Client: Which surface of the target, an EthD domain-containing protein from Nocardia, does this nanobody cover?

Consultant: The modelled site takes in a helix, a strand and the loops around them. Every structure and every verdict on binding here is computed, and none is measured.

Client: The target sequence is: MHLIVFSSPRAGMDEEYNTWYTEVHIPDMLEIPGVKSCTRLRAQPVGGQPPEFAYQADYDIDGDAGAVLKEIKDRSTDGRIRLSPSIDPAAMKVTVWESL

The starting nanobody, numbered sequentially along its chain, is: EVQLVESGGGVVQPGGSLRLSCAASGFTLSDYIMYWYRQAAGIERELIASINKRGRTDYVDSVKGRFTISRDNSENTMYLQMNSLRAEDTGLYYCAKLDLDLDPSRDTLRAELYWGQGTLVTVSS

The first candidate has L113I, in CDR3. How does it compare?

Consultant: It ranks lower than the start, which remains the working design, meaning the best so far. Isoleucine moves the side chain's branch closer to the backbone, but neither design has a reliable pose, so contacts cannot explain the result.

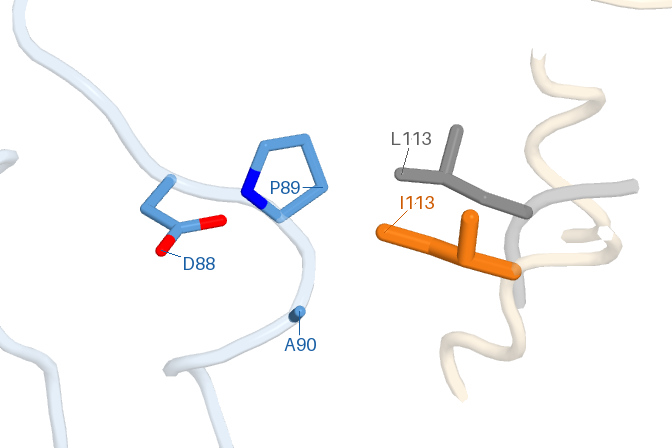
L113I near target D88, P89 and A90, with the old side chain gray, the new one orange and target residues blue. Here and below, any dashes link polar atoms that lie close in one sampled model; only those that persist from model to model count as bonds in the text.

Client: What about D107G with L113V, both in CDR3?

Consultant: The pair is predicted to impair binding. It removes a charge and shortens a hydrophobic side chain, but the placement is still uncertain and neither substitution can be blamed alone.

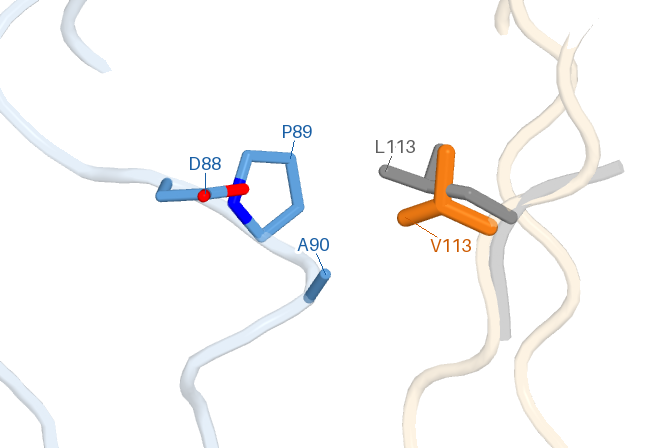
L113V with target D88, P89 and A90.

Client: And T108F, in the same loop?

Consultant: Predicted affinity is lower. An aromatic ring replaces a small polar group, with no dependable contacts before or after to show why that costs anything.

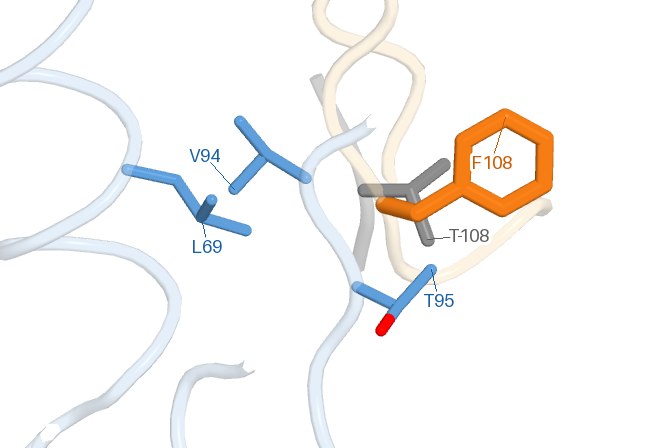
T108F with target L69, V94 and T95.

Client: Suppose CDR3 takes L100N and L102Y.

Consultant: That candidate is expected to be a weaker binder. Both leucines give way to more polar residues, though without a settled pose, lost hydrophobic packing is only a guess.

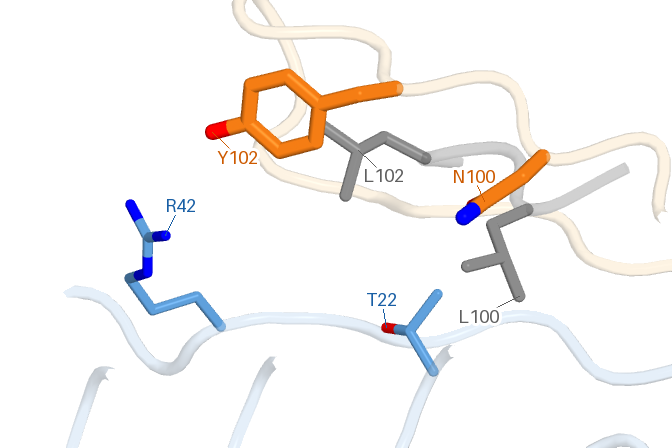
L100N and L102Y with target T22 and R42, the old binder laid onto the new pose.

Client: What does D58W do in CDR2?

Consultant: It ranks lower. Tryptophan offers far more surface to bury than aspartate, yet the nanobody still finds no clear place on the target.

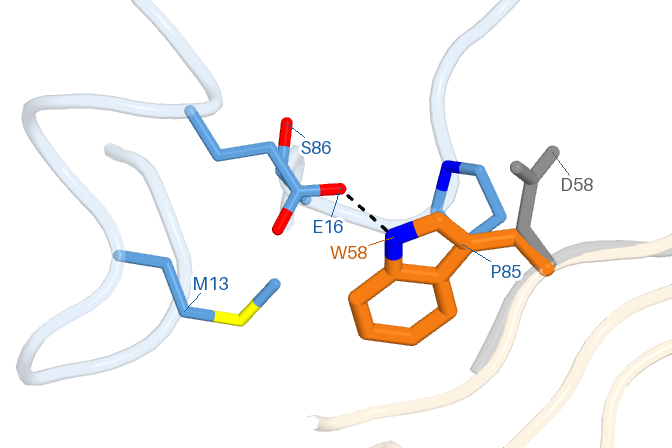
D58W with target M13, E16, P85 and S86, the old binder laid onto the new pose.

Client: How does L109I fare, back in CDR3?

Consultant: It is predicted to impair binding. The side chain keeps its size and hydrophobicity, so shape may matter, but both poses are too doubtful to say how.

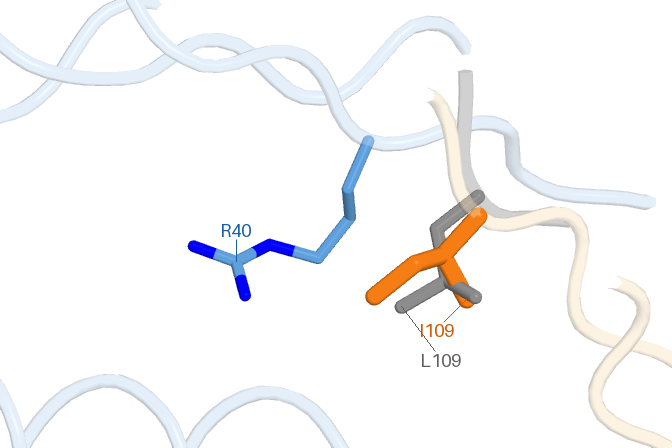
L109I with target R40, the old binder laid onto the new pose.

Client: And Y59R in CDR2 together with D107E in CDR3?

Consultant: Predicted affinity is lower. One substitution trades a ring for a positive charge and the other lengthens an acidic side chain. No trustworthy contacts separate their effects.

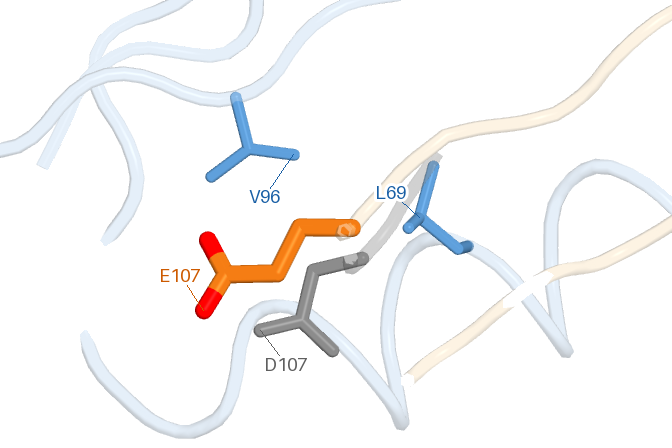
D107E with target L69 and V96.

Client: What about D31T in CDR1 with N52T in CDR2?

Consultant: This candidate ranks lower, so the start is still the working design. Two polar side chains become branched threonines, and the binding geometry stays unresolved.

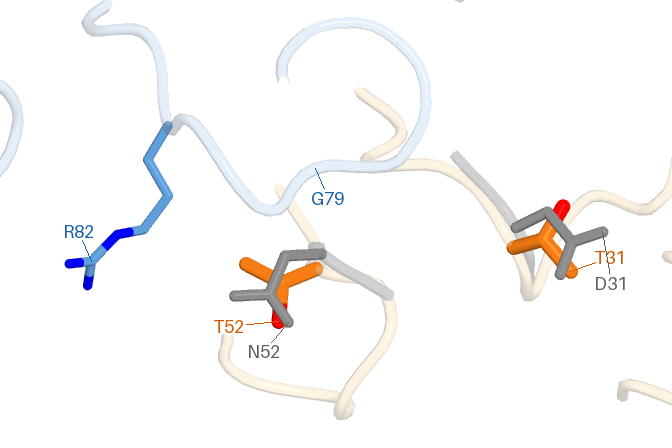
N52T and D31T with target G79 and R82, the old binder laid onto the new pose.

Client: What happens with R110T, in CDR3?

Consultant: The modelled interface improves, and this becomes the working design. The nanobody now has a definite pose, with its T110 just brushing M92 and K93 on the target strand. Such light contact suggests that the benefit lies in removing arginine, which may be too long for the space or repelled by target K93.

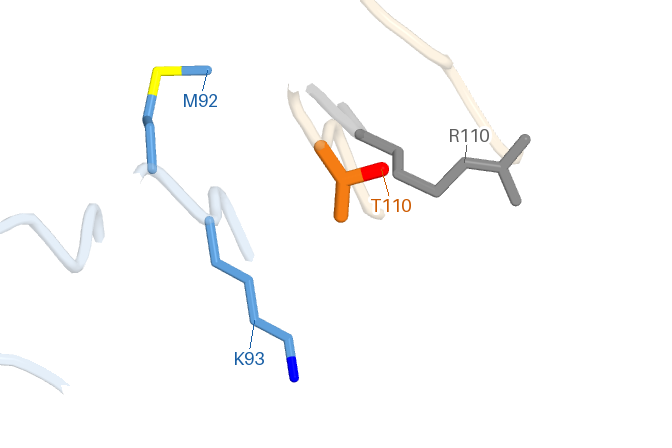
R110T with target M92 and K93.

Client: On that background, how does K53M in CDR2 do?

Consultant: It is expected to be a weaker binder. Binder K53 rests against target T77 and D78 and makes a backbone-to-backbone hydrogen bond with T77. With methionine the pose becomes uncertain. Since methionine could make the same backbone bond, the missing positive charge near acidic D78 is a plausible cause.

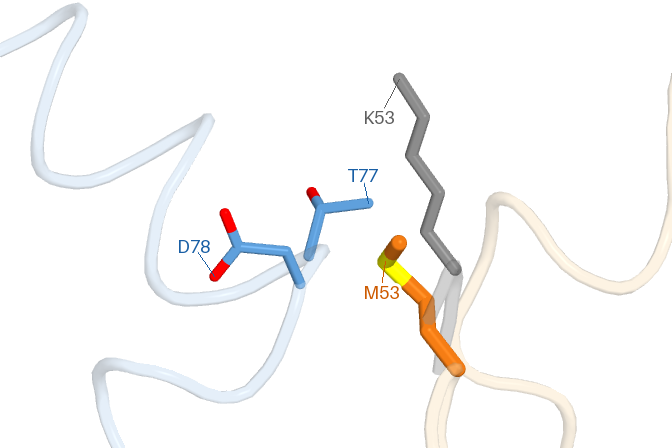
K53M with target T77 and D78.

Client: And R56N in CDR2 combined with L100W in CDR3?

Consultant: Predicted affinity is far higher, and both join the working design. Binder R56 lies against target R82, whereas N56 only grazes target D78. Binder L100 touches target K73 and hydrogen-bonds to it through the backbone, while W100 spreads over target K73, S76 and M92 and hydrogen-bonds to T77.

Elsewhere, binder L47 gains packing with target R10 and binder T110 with target K93, while binder L113 leaves target A90. A broad ring bridging helix and strand could explain the gain, but neither substitution is tested alone.

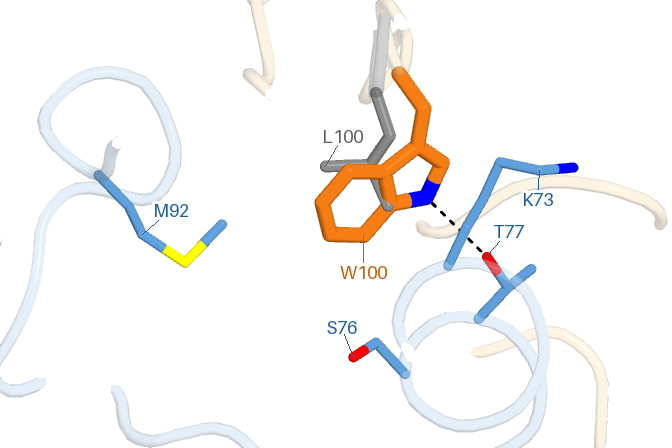
L100W with target K73, S76, T77 and M92.

Client: What does L102Y do by itself in CDR3?

Consultant: The modelled interface deteriorates sharply. Binder L102 sits against target L69, and tyrosine reaches G66 as well. New contacts appear, including a hydrogen bond from binder Y37 to target D88, but binder W100 loses its bond to target T77, and binder L47 comes off target R10 and P85. The larger ring may shift the whole nanobody into a poorer fit.

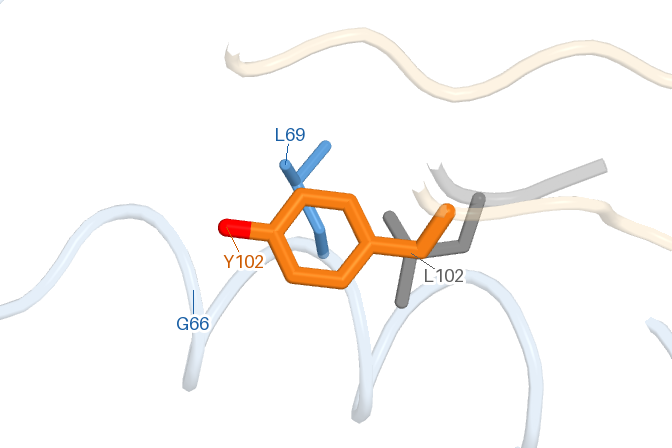
L102Y with target G66 and L69.

Client: And A111L, further along CDR3?

Consultant: It ranks far lower. Binder A111 lightly touches target P89, A90 and M92, and with leucine there is no reliable pose. Alanine probably occupies a gap too tight for a larger side chain.

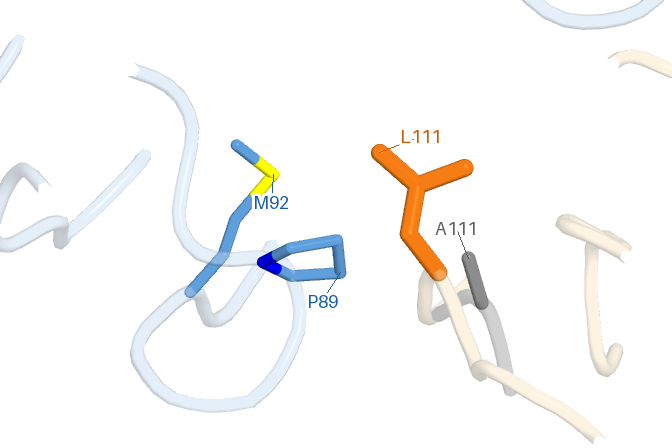
A111L with target P89 and M92.

Client: How about T110S, next to it?

Consultant: Predicted affinity is about the same, and the working design keeps threonine. Binder T110 leans on target K93, while serine only skims M92. That packing appears dispensable as long as the residue stays small.

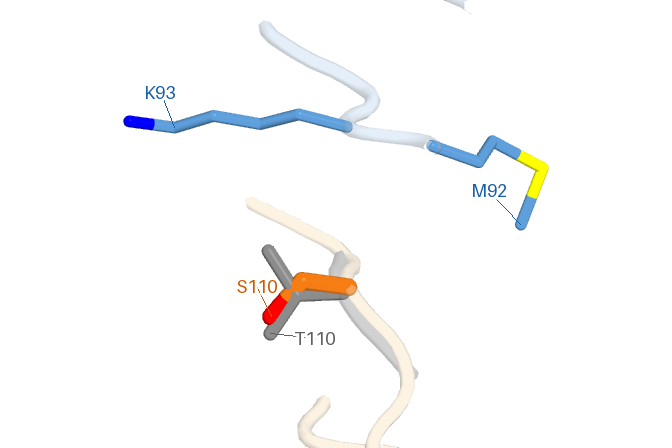
T110S with target M92 and K93.

Client: What does D107G do as a single substitution in CDR3?

Consultant: It is predicted to improve binding greatly, and it is carried forward. Binder D107 packs against target V96 and shares a backbone hydrogen bond with it. Glycine gives up the packing but keeps the bond, and binder L102 gains contact with target K70.

Glycine's flexibility may let the loop settle along the strand, or it may help to remove a charge beside hydrophobic V96. The earlier, lower-ranked candidate with D107G also has L113V and a different background, so it does not test glycine alone.

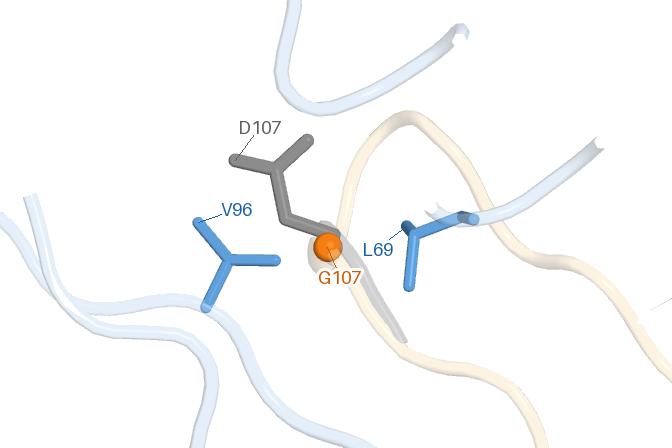
D107G with target L69 and V96.

Client: Suppose N52T in CDR2 comes with T110Y in CDR3.

Consultant: That is expected to be a much weaker binder. In the working design, N52 brushes target T77, D78 and G79, and T110 meets target K93. With both replaced, the placement becomes doubtful. Tyrosine may crowd the strand, though N52T could contribute too.

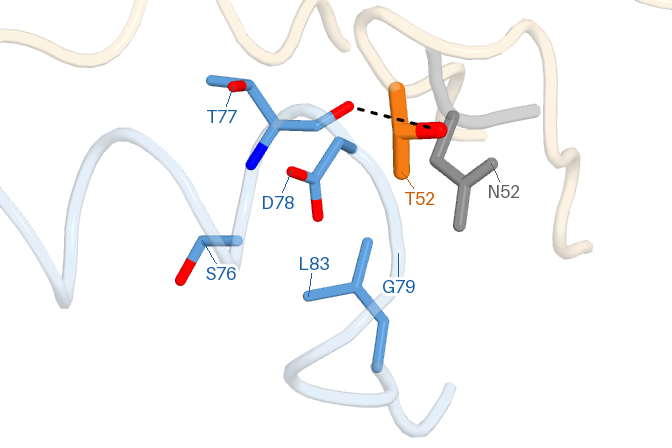
N52T with target S76, T77, D78, G79 and L83.

Client: And L102P with S105E, both in CDR3?

Consultant: The modelled interface deteriorates badly. Binder L102 covers target L69 and K70, while proline holds no consistent contact, and neither does serine or glutamate at binder position 105. Despite some gains elsewhere, binder W100 loses its bond to target T77, and binder L109 and T110 lose their packing with target K73 and K93, respectively. Proline may distort the loop, but its effect cannot be separated from the added charge.

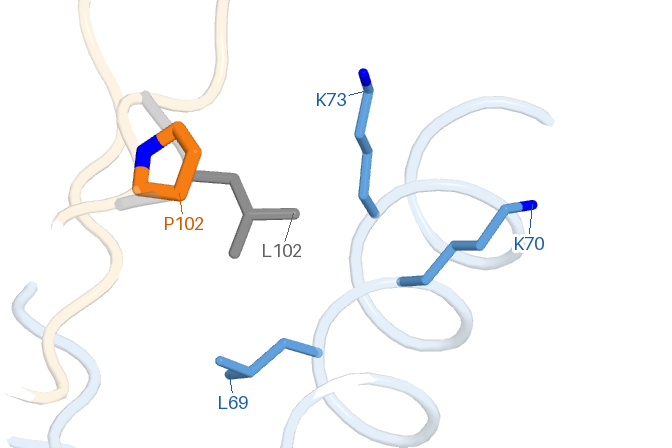
L102P with target L69, K70 and K73.

Client: What about T110W alone?

Consultant: Predicted affinity is far lower. Threonine's contact with target K93 gives way to a model with no settled pose. Taken with arginine, tyrosine and serine at this position, that suggests room for only a small side chain.

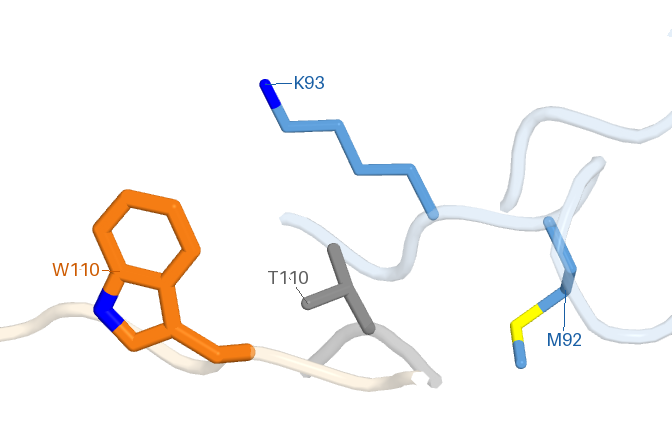
T110W with target M92 and K93, the variant laid onto the earlier design's pose.

Client: How does I33H do, in CDR1?

Consultant: It ranks far lower. Binder I33 rests on target T77, whereas histidine meets target L83. Binder K53 also loses both its packing and its backbone bond with T77. Binder R54 is no longer close to the like charge of target R80, but that relief apparently cannot offset the lost hold on the helix end.

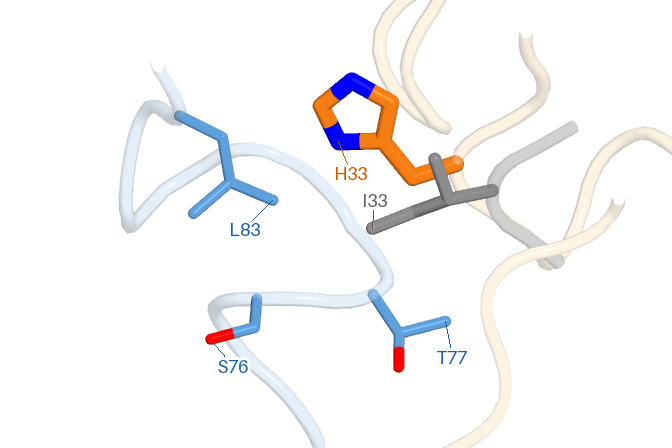
I33H with target S76, T77 and L83.

Client: Which design ranks highest overall?

Consultant: The working design with R56N, L100W, D107G and R110T. It ranks far higher than the start, and its interface is confidently predicted. Its sequence is: EVQLVESGGGVVQPGGSLRLSCAASGFTLSDYIMYWYRQAAGIERELIASINKRGNTDYVDSVKGRFTISRDNSENTMYLQMNSLRAEDTGLYYCAKLDWDLDPSRGTLTAELYWGQGTLVTVSS

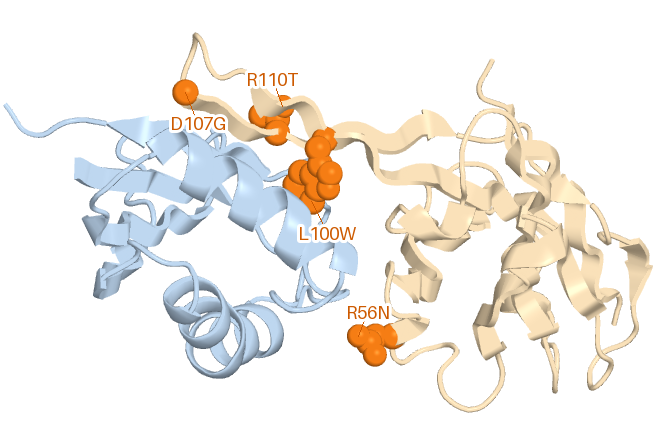
The whole final complex, with the target pale blue, the binder pale orange and side chains that differ from the start as orange spheres.

Client: So what does this target want from a binder?

Consultant: The predictions favor a CDR3 that pairs with the target strand and lays hydrophobic side chains against the helix. Binder G107 and L109 make backbone hydrogen bonds with target V96 and V94, and glycine is preferred over aspartate at 107. Binder L109 also packs against target I72 and K73, and binder L102 against L69 and K70. Tryptophan at binder position 100, favored together with asparagine at 56, spans helix and strand.

At the helix end, around target T77 and D78, they favor hydrophobic isoleucine at binder position 33 and positively charged lysine at 53. Binder Y35, L98 and L113 surround target P89, and framework residues Y37 and L47 meet target R10, although of these only L113 is varied.

They also favor keeping binder positions 110 and 111 small, with threonine or serine at the first and alanine at the second. The substitutions to avoid are bulky residues at either, tyrosine and possibly proline at 102, histidine at 33 and methionine at 53.